Scientist: The target is bacterial small ribosomal subunit protein uS8: MTDPIADMLTRIRNANVVYRETVDVPASRMKRAIAQILKEEGFIRDYELVEDGKQGIIRLHLKYGPNRERVISGLKRISRPGLRVYAGYEELPRVLGGLGIAVLSTSKGIMTEKRARQEHIGGEVLCYVW

The starting nanobody, numbered sequentially along its chain, is: EVQLVESGGGLVQPGGSLRLSCAASGGTISSFVLGWFRQAPGKEREFVAAINWARDKTAYADSVKGRFTISADNSKNTAYLQMNSLKPEDTAVYYCAKLDLFSPDDWGQGTLVTVSS

Predicted complex (target, then binder):
């Protein structure tokens, strides 16, 4: 596994396209932080940690509107192990005018660009979600 | 496969109003995130407004906030962009598009808006 975050995003994307109720990803501290942000921002209904005798599983509960609208319209991996992408405080990205979010890894933890802006801090741009 | 057709452009004086339409066929307008974009002569296409019905959320470019409103009429399968207090810098070809991970695949011909005395 060379890019665990890209793997997580791909699993979510594939499940979302076919309207699955849940998607399982191997757990990690970073992926748990991303899942929490997705929940707080209203992109998923919930997530839970499932013990599997190893690192565990994050089970994400995907969210859809009453007319089968996909709540997550897209996910994009930005920074990759072979090509990292950073943004300073003054260059924090804004996804679709604020309709979407950017998720950053900063010295103060994993957060959205909105919170990073409030904290006056930059970081590595992990992904966009919209 | 959903298809989107823009209409409603025209010539309007500064301070005027205009409503653009984005009619959908082959799918339901409210089943995806819809965006409005514009391209002025000699400039890159830029974001104007977007709506995600499933999240009950809209967003606007800073240059149009408070003046433009995105909406939809599901019975007509049509989205709208209400443009008020128009300025010469709003002159552009306007496009509506289904938003996806990488960029809209299909741009229509757009609808020309000219704001001029």
């Amino acid at each position: 596994m060379t890019d665990p975050i890209a793997d997580m995003l791909t699993r979510i994307r594939n499940a979302n396209v076919v309207y699955r109720e849940t998607v399982d990803v191997p757990a990690s501290r970073m992926k748990r932080a991303i899942a929490q942000i997705l929940k707080e921002e209203g992109f998923i209904r919930d997530y839970e940690l499932v013990e599997d005798g190893k690192q565990g599983i994050i089970r994400l509960h995907l969210k859809y509107g009453p007319n089968r609208e996909r709540v997550i319209s897209g996910l994009k991996r930005i920074s990759r192990p072979g090509l990292r992408v950073y943004a300073g405080y003054e260059e924090l990205p804004r996804v679709l005018g604020g309709l979407g979010i950017a998720v950053l890894s900063t010295s103060k933890g994993i957060m959205t660009e909105k919170r990073a802006r409030q904290e006056h801090i930059g970081g590595e741009v992990l992904c966009y979600v919209w | 496969e959903v298809q989107l057709v823009e209409s409603g452009g025209g010539l309007v004086q500064p301070g005027g109003s205009l409503r653009l339409s984005c009619a959908a066929s082959g799918g339901t307008i409210s089943s995806f995130v819809l965006g409005w974009f514009r391209q002025a002569p000699g400039k890159e296409r830029e974001f104007v407004a977007a709506i995600n019905w499933a999240r009950d959320k809209t967003a606007y470019a800073d240059s149009v906030k408070g003046r433009f409103t995105i909406s939809a009429d599901n019975s007509k399968n049509t989205a709208y962009l209400q443009m008020n207090s128009l300025k010469p810098e709003d002159t552009a070809v306007y496009y509506c598009a289904k938003l996806d991970l990488f960029s809209p695949d299909d741009w229509g011909q757009g609808t020309l808006v000219t704001v001029s005395s």

Where does it sit?

Colleague: Every structure and outcome here is computed, not measured. The site spans the target's Glu69 to Ser73 stretch and its loop carrying Leu96, Gly97 and Leu99, with Trp130 nearby. Binder CDR2 meets target Val71 and Leu99, while framework Phe47 covers target Leu96 and Gly97.

Scientist: What does the first round's mutation, D100E in CDR3, do?

Colleague: It is predicted to be neutral, so the start remains the running best. Asp100 grazes target Trp130, and the longer Glu also brushes Ser73. Neither acid finds a steady partner.

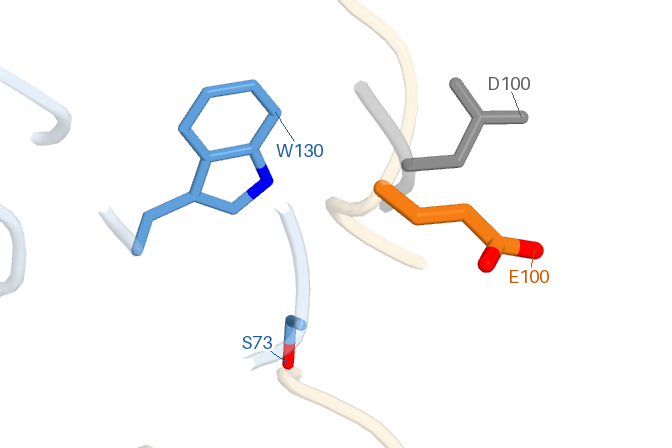
D100E near target Ser73 and Trp130, with the old side chain gray, the new one orange and target residues blue. The close-ups each come from a single predicted structure, whose polar contacts are dashed; only those that persist from model to model count as bonds in the text.

Scientist: And F32S, in CDR1?

Colleague: It outperforms the start in silico and becomes the running best. Phe32 has no stable contact, whereas Ser lightly touches target Ser73. Binder Val33 gains contact with target Leu99, and binder Asp62 forms a salt bridge with Arg94. Removing the ring may let the loop settle closer.

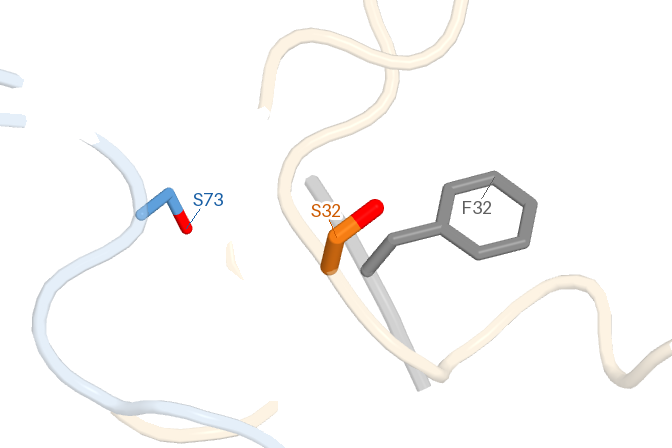
F32S beside target Ser73.

Scientist: What about S32L at the same position?

Colleague: Predicted binding is weaker, so Ser stays. Its light touch on target Ser73 gives way to a complex that cannot be modelled reliably. A small polar residue seems to suit this spot better than either hydrophobic one, though size alone cannot explain it, since Phe allows a pose.

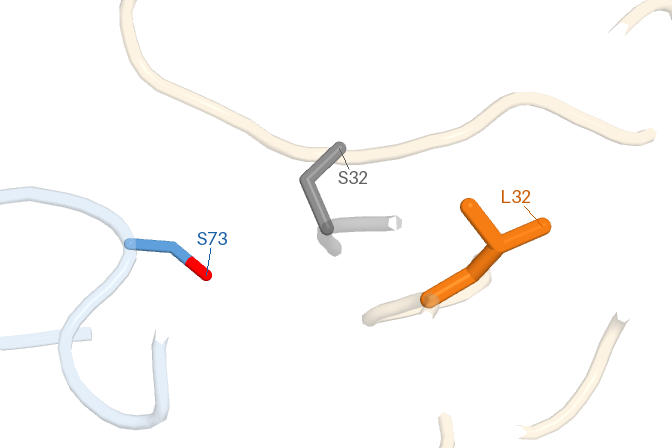
S32L with target Ser73.

Scientist: How does A59L in CDR2 fare?

Colleague: It underperforms the running best in silico. Leu meets target Gly97 and Leu99 just as Ala does, but the binder shifts. Despite gains, including a salt bridge from binder Arg55 to Glu41, Val33 loses target Ser73, Leu99 and Trp130. The extra bulk probably levers CDR1 away.

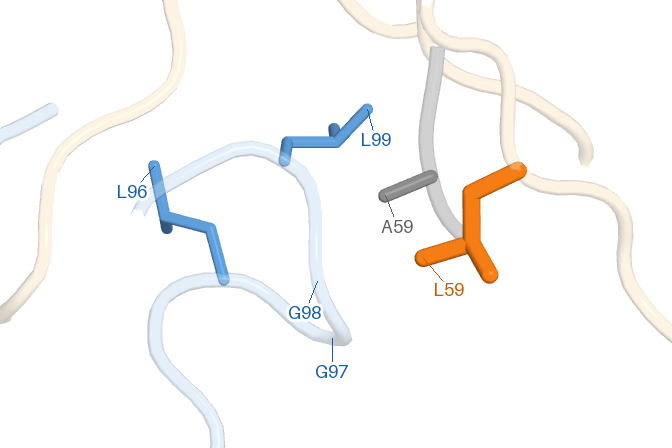
A59L against target Leu96 through Leu99.

Scientist: And A54W, also in CDR2?

Colleague: That is predicted to be deleterious and is dropped. Ala54 rests against target Glu69 and Val71, and Trp adds Gly65 and Pro66. However, binder Asn52 loses its hydrogen bond to the Val71 backbone, and binder Leu99 loses its backbone bond to Trp130. The wider reach apparently costs more than it brings.

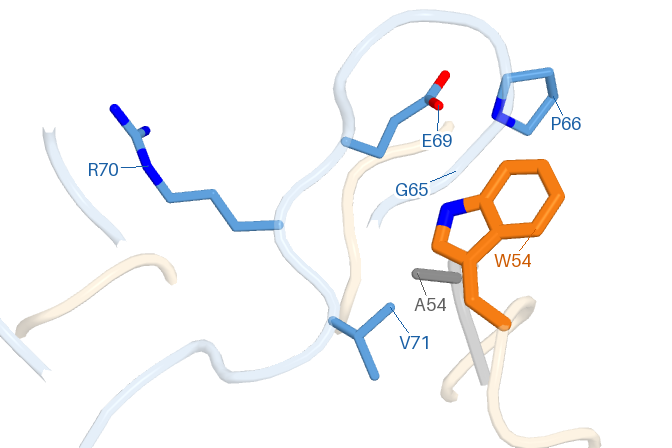
W54 from the A54W mutation among target Gly65, Pro66, Glu69, Arg70 and Val71.

Scientist: What happens with I51Y in that loop?

Colleague: Predicted binding is about the same, and Ile stays. Both side chains only skim target Leu99. Binder Phe102 replaces Leu101 against target Arg13, and Asn52 loses its bond to Val71, with no evident net effect.

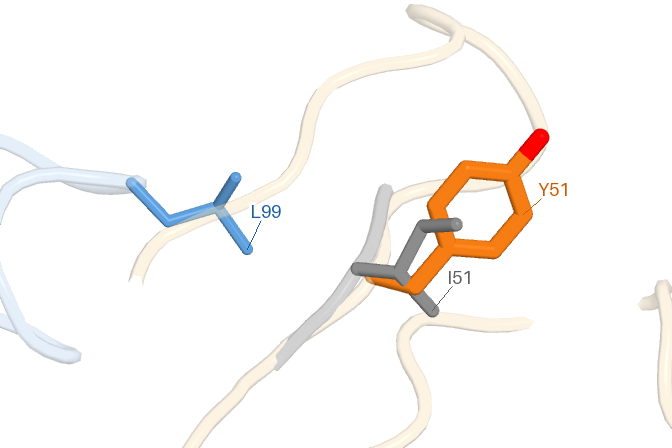
I51Y near target Leu99.

Scientist: And L34M, in CDR1?

Colleague: It ties the running best in silico and is not kept. Neither residue holds a contact with the target. Binder Ser32 gains a hydrogen bond to the Arg70 backbone while Ala54 loses Glu69, which may even out.

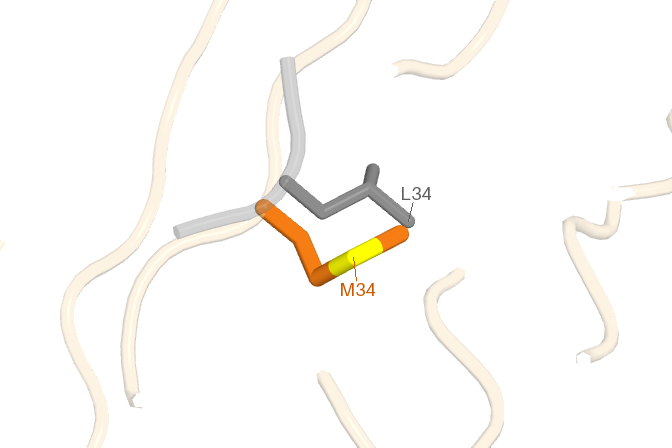
L34M, with no target residue close enough to show.

Scientist: What does N52Y do in CDR2?

Colleague: Predicted binding is far weaker, so Asn remains. Asn52 bonds to the backbone of target Val71 and lies against Leu99, whereas Tyr yields no trustworthy pose. There is probably too little room for a ring.

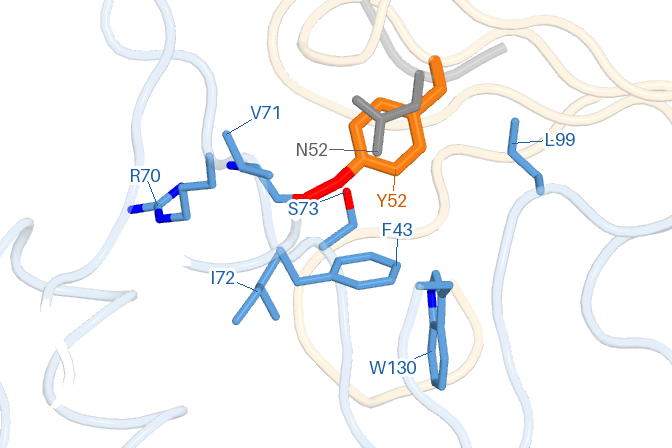
N52Y amid target Phe43, Val71, Ser73, Leu99 and Trp130.

Scientist: How about L99G, in the binder's CDR3?

Colleague: It outperforms the running best in silico by a wide margin and takes over. Binder Leu99 contacts target Leu96 and bonds to Trp130 through its backbone, while Gly merely brushes Ser73. The pose moves: binder Ala50 reaches target Leu99 and Arg55 pairs with Glu41, although Val33 loses Ser73, Leu99 and Trp130. A similar trade accompanies A59L, so these contacts don't explain the gain. Perhaps losing the side chain frees CDR3 to fit better.

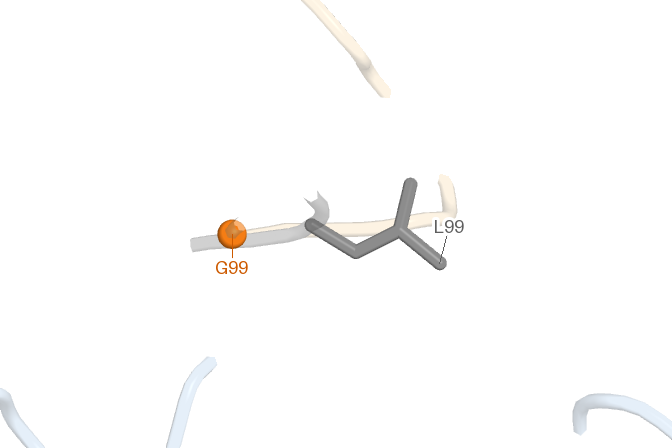
L99G, with the old binder laid onto the new pose and no target residue close enough to show.

Scientist: And A54S, back in CDR2?

Colleague: The mutation is predicted to be neutral, and Ala stays. In this pose both residues touch target Val71 and bond to Lys63 through their backbone. The hydroxyl adds nothing apparent, and the position seems to accept small residues more readily than Trp.

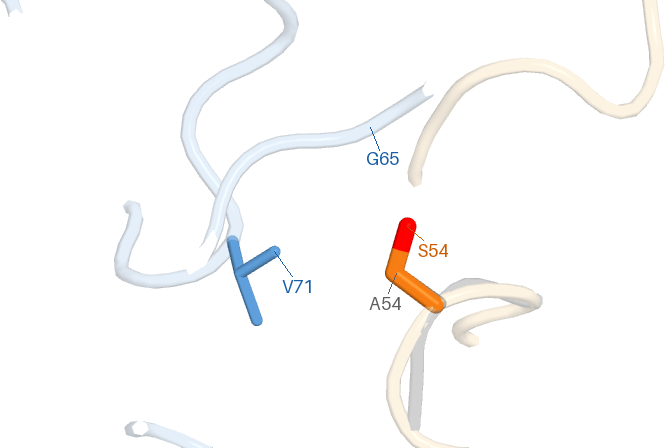
A54S near target Gly65 and Val71.

Scientist: What comes of S103Y in CDR3?

Colleague: Predicted binding is stronger, making this the running best. Ser103 has no lasting contact, but Tyr lies against target Trp130, and neighbouring binder Phe102 gains Tyr128. Aromatic rings can bury broad surfaces against one another, which plausibly explains the benefit.

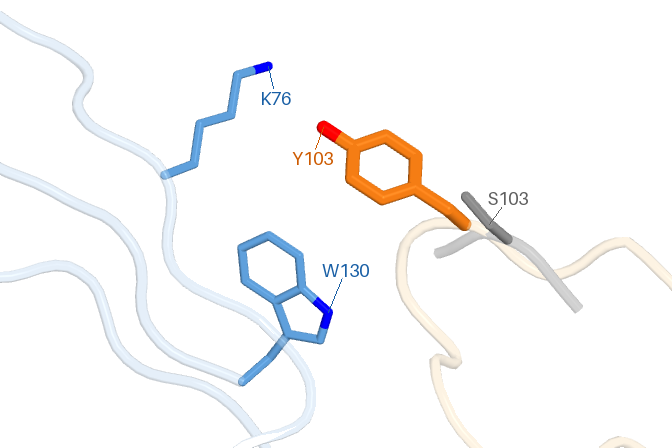
S103Y with target Lys76 and Trp130.

Scientist: And N52S in CDR2?

Colleague: It is predicted to be beneficial and is carried forward. Ser keeps Asn's contact with target Leu99. Binder Arg55 lets go of Glu41 and Gly42, but CDR1 engages: Ser31 forms a backbone-to-backbone hydrogen bond with target Arg70, Ser32 settles against Ser73, and the Val33 backbone bonds to Ser73. Together with the Tyr result, this suggests that a smaller residue here lets CDR1 approach.

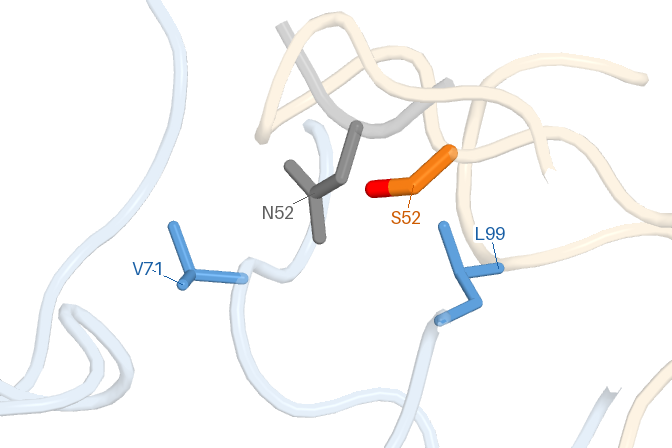
N52S beside target Val71 and Leu99.

Scientist: What about L101M in CDR3?

Colleague: Predicted binding is essentially unchanged, so Leu stays. Leu101 touches target Leu96 and Trp130, while Met keeps only Leu96. Covering Leu96 with a hydrophobic side chain may be enough.

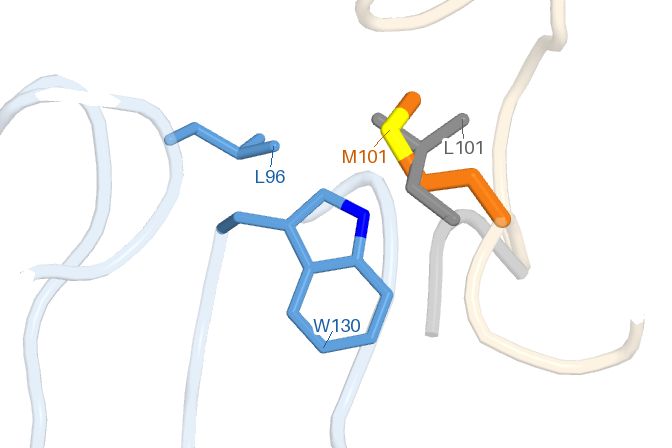
L101M with target Leu96 and Trp130.

Scientist: How does S31G in CDR1 turn out?

Colleague: It badly underperforms in silico and is discarded. Ser31's backbone bond to target Arg70 is replaced by a faint touch on Glu69. Binder Gly99 also loses the backbone bond to Trp130 that it has in the running best, and Phe102 loses Lys76. Glycine has the same backbone bonding groups, so its flexibility is the likely problem.

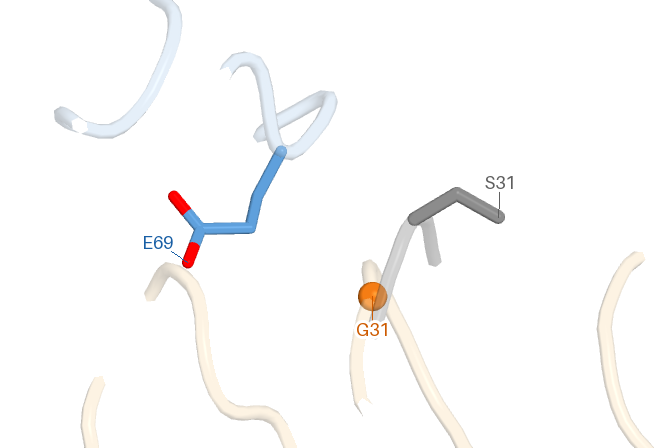
S31G near target Glu69.

Scientist: And A50Q in CDR2?

Colleague: It is predicted to be strongly deleterious and is not kept. Ala50 sits lightly against target Leu96 and Leu99, and Gln gives no dependable pose. A longer polar side chain probably finds neither room nor bonding partners between those leucines.

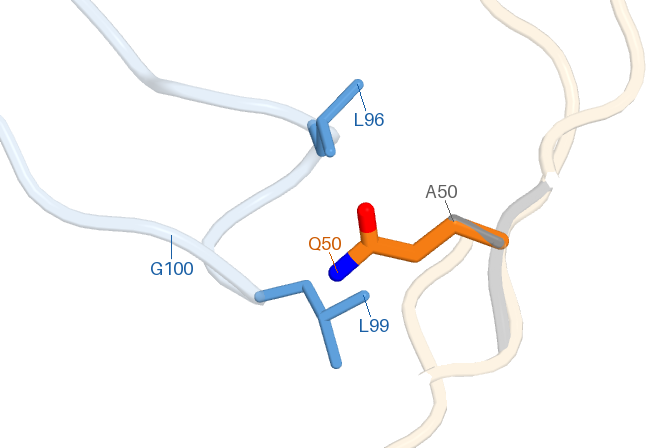
A50Q laid onto the earlier design's pose, with target Leu96, Leu99 and Gly100.

Scientist: Which design is best overall?

Colleague: The one carrying F32S, N52S, L99G and S103Y. Its predicted binding is far stronger than the start's, and its interface is modelled with confidence: EVQLVESGGGLVQPGGSLRLSCAASGGTISSSVLGWFRQAPGKEREFVAAISWARDKTAYADSVKGRFTISADNSKNTAYLQMNSLKPEDTAVYYCAKGDLFYPDDWGQGTLVTVSS

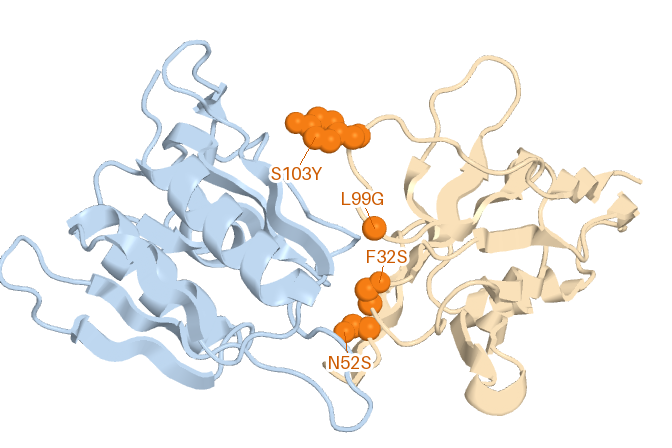
The final complex, with the target pale blue, the binder pale orange and side chains that differ from the start as orange spheres.

Scientist: So what does this target want from a binder?

Colleague: The predictions favor hydrophobic cover for target Leu96, supplied by binder Phe37, Phe47, Leu101 and Phe102. They also favor aromatics in CDR3: Phe102 reaches target Tyr128 and Trp130, and Tyr103 ends up against Lys76. Backbone hydrogen bonds from binder Ser31, Val33 and Gly99 engage target Arg70, Ser73 and Trp130 respectively, while binder Arg55 lies against Phe43 and Val71 and bonds to the target's Leu99 backbone.

Close approach appears to need small binder residues: Ser at 32 and 52, Ala at 50 and 59, Ala or Ser at 54, and Gly at 99. The predictions disfavor bulk at those positions and glycine at 31, and show little preference among the residues tried at 34, 51, 100 and 101.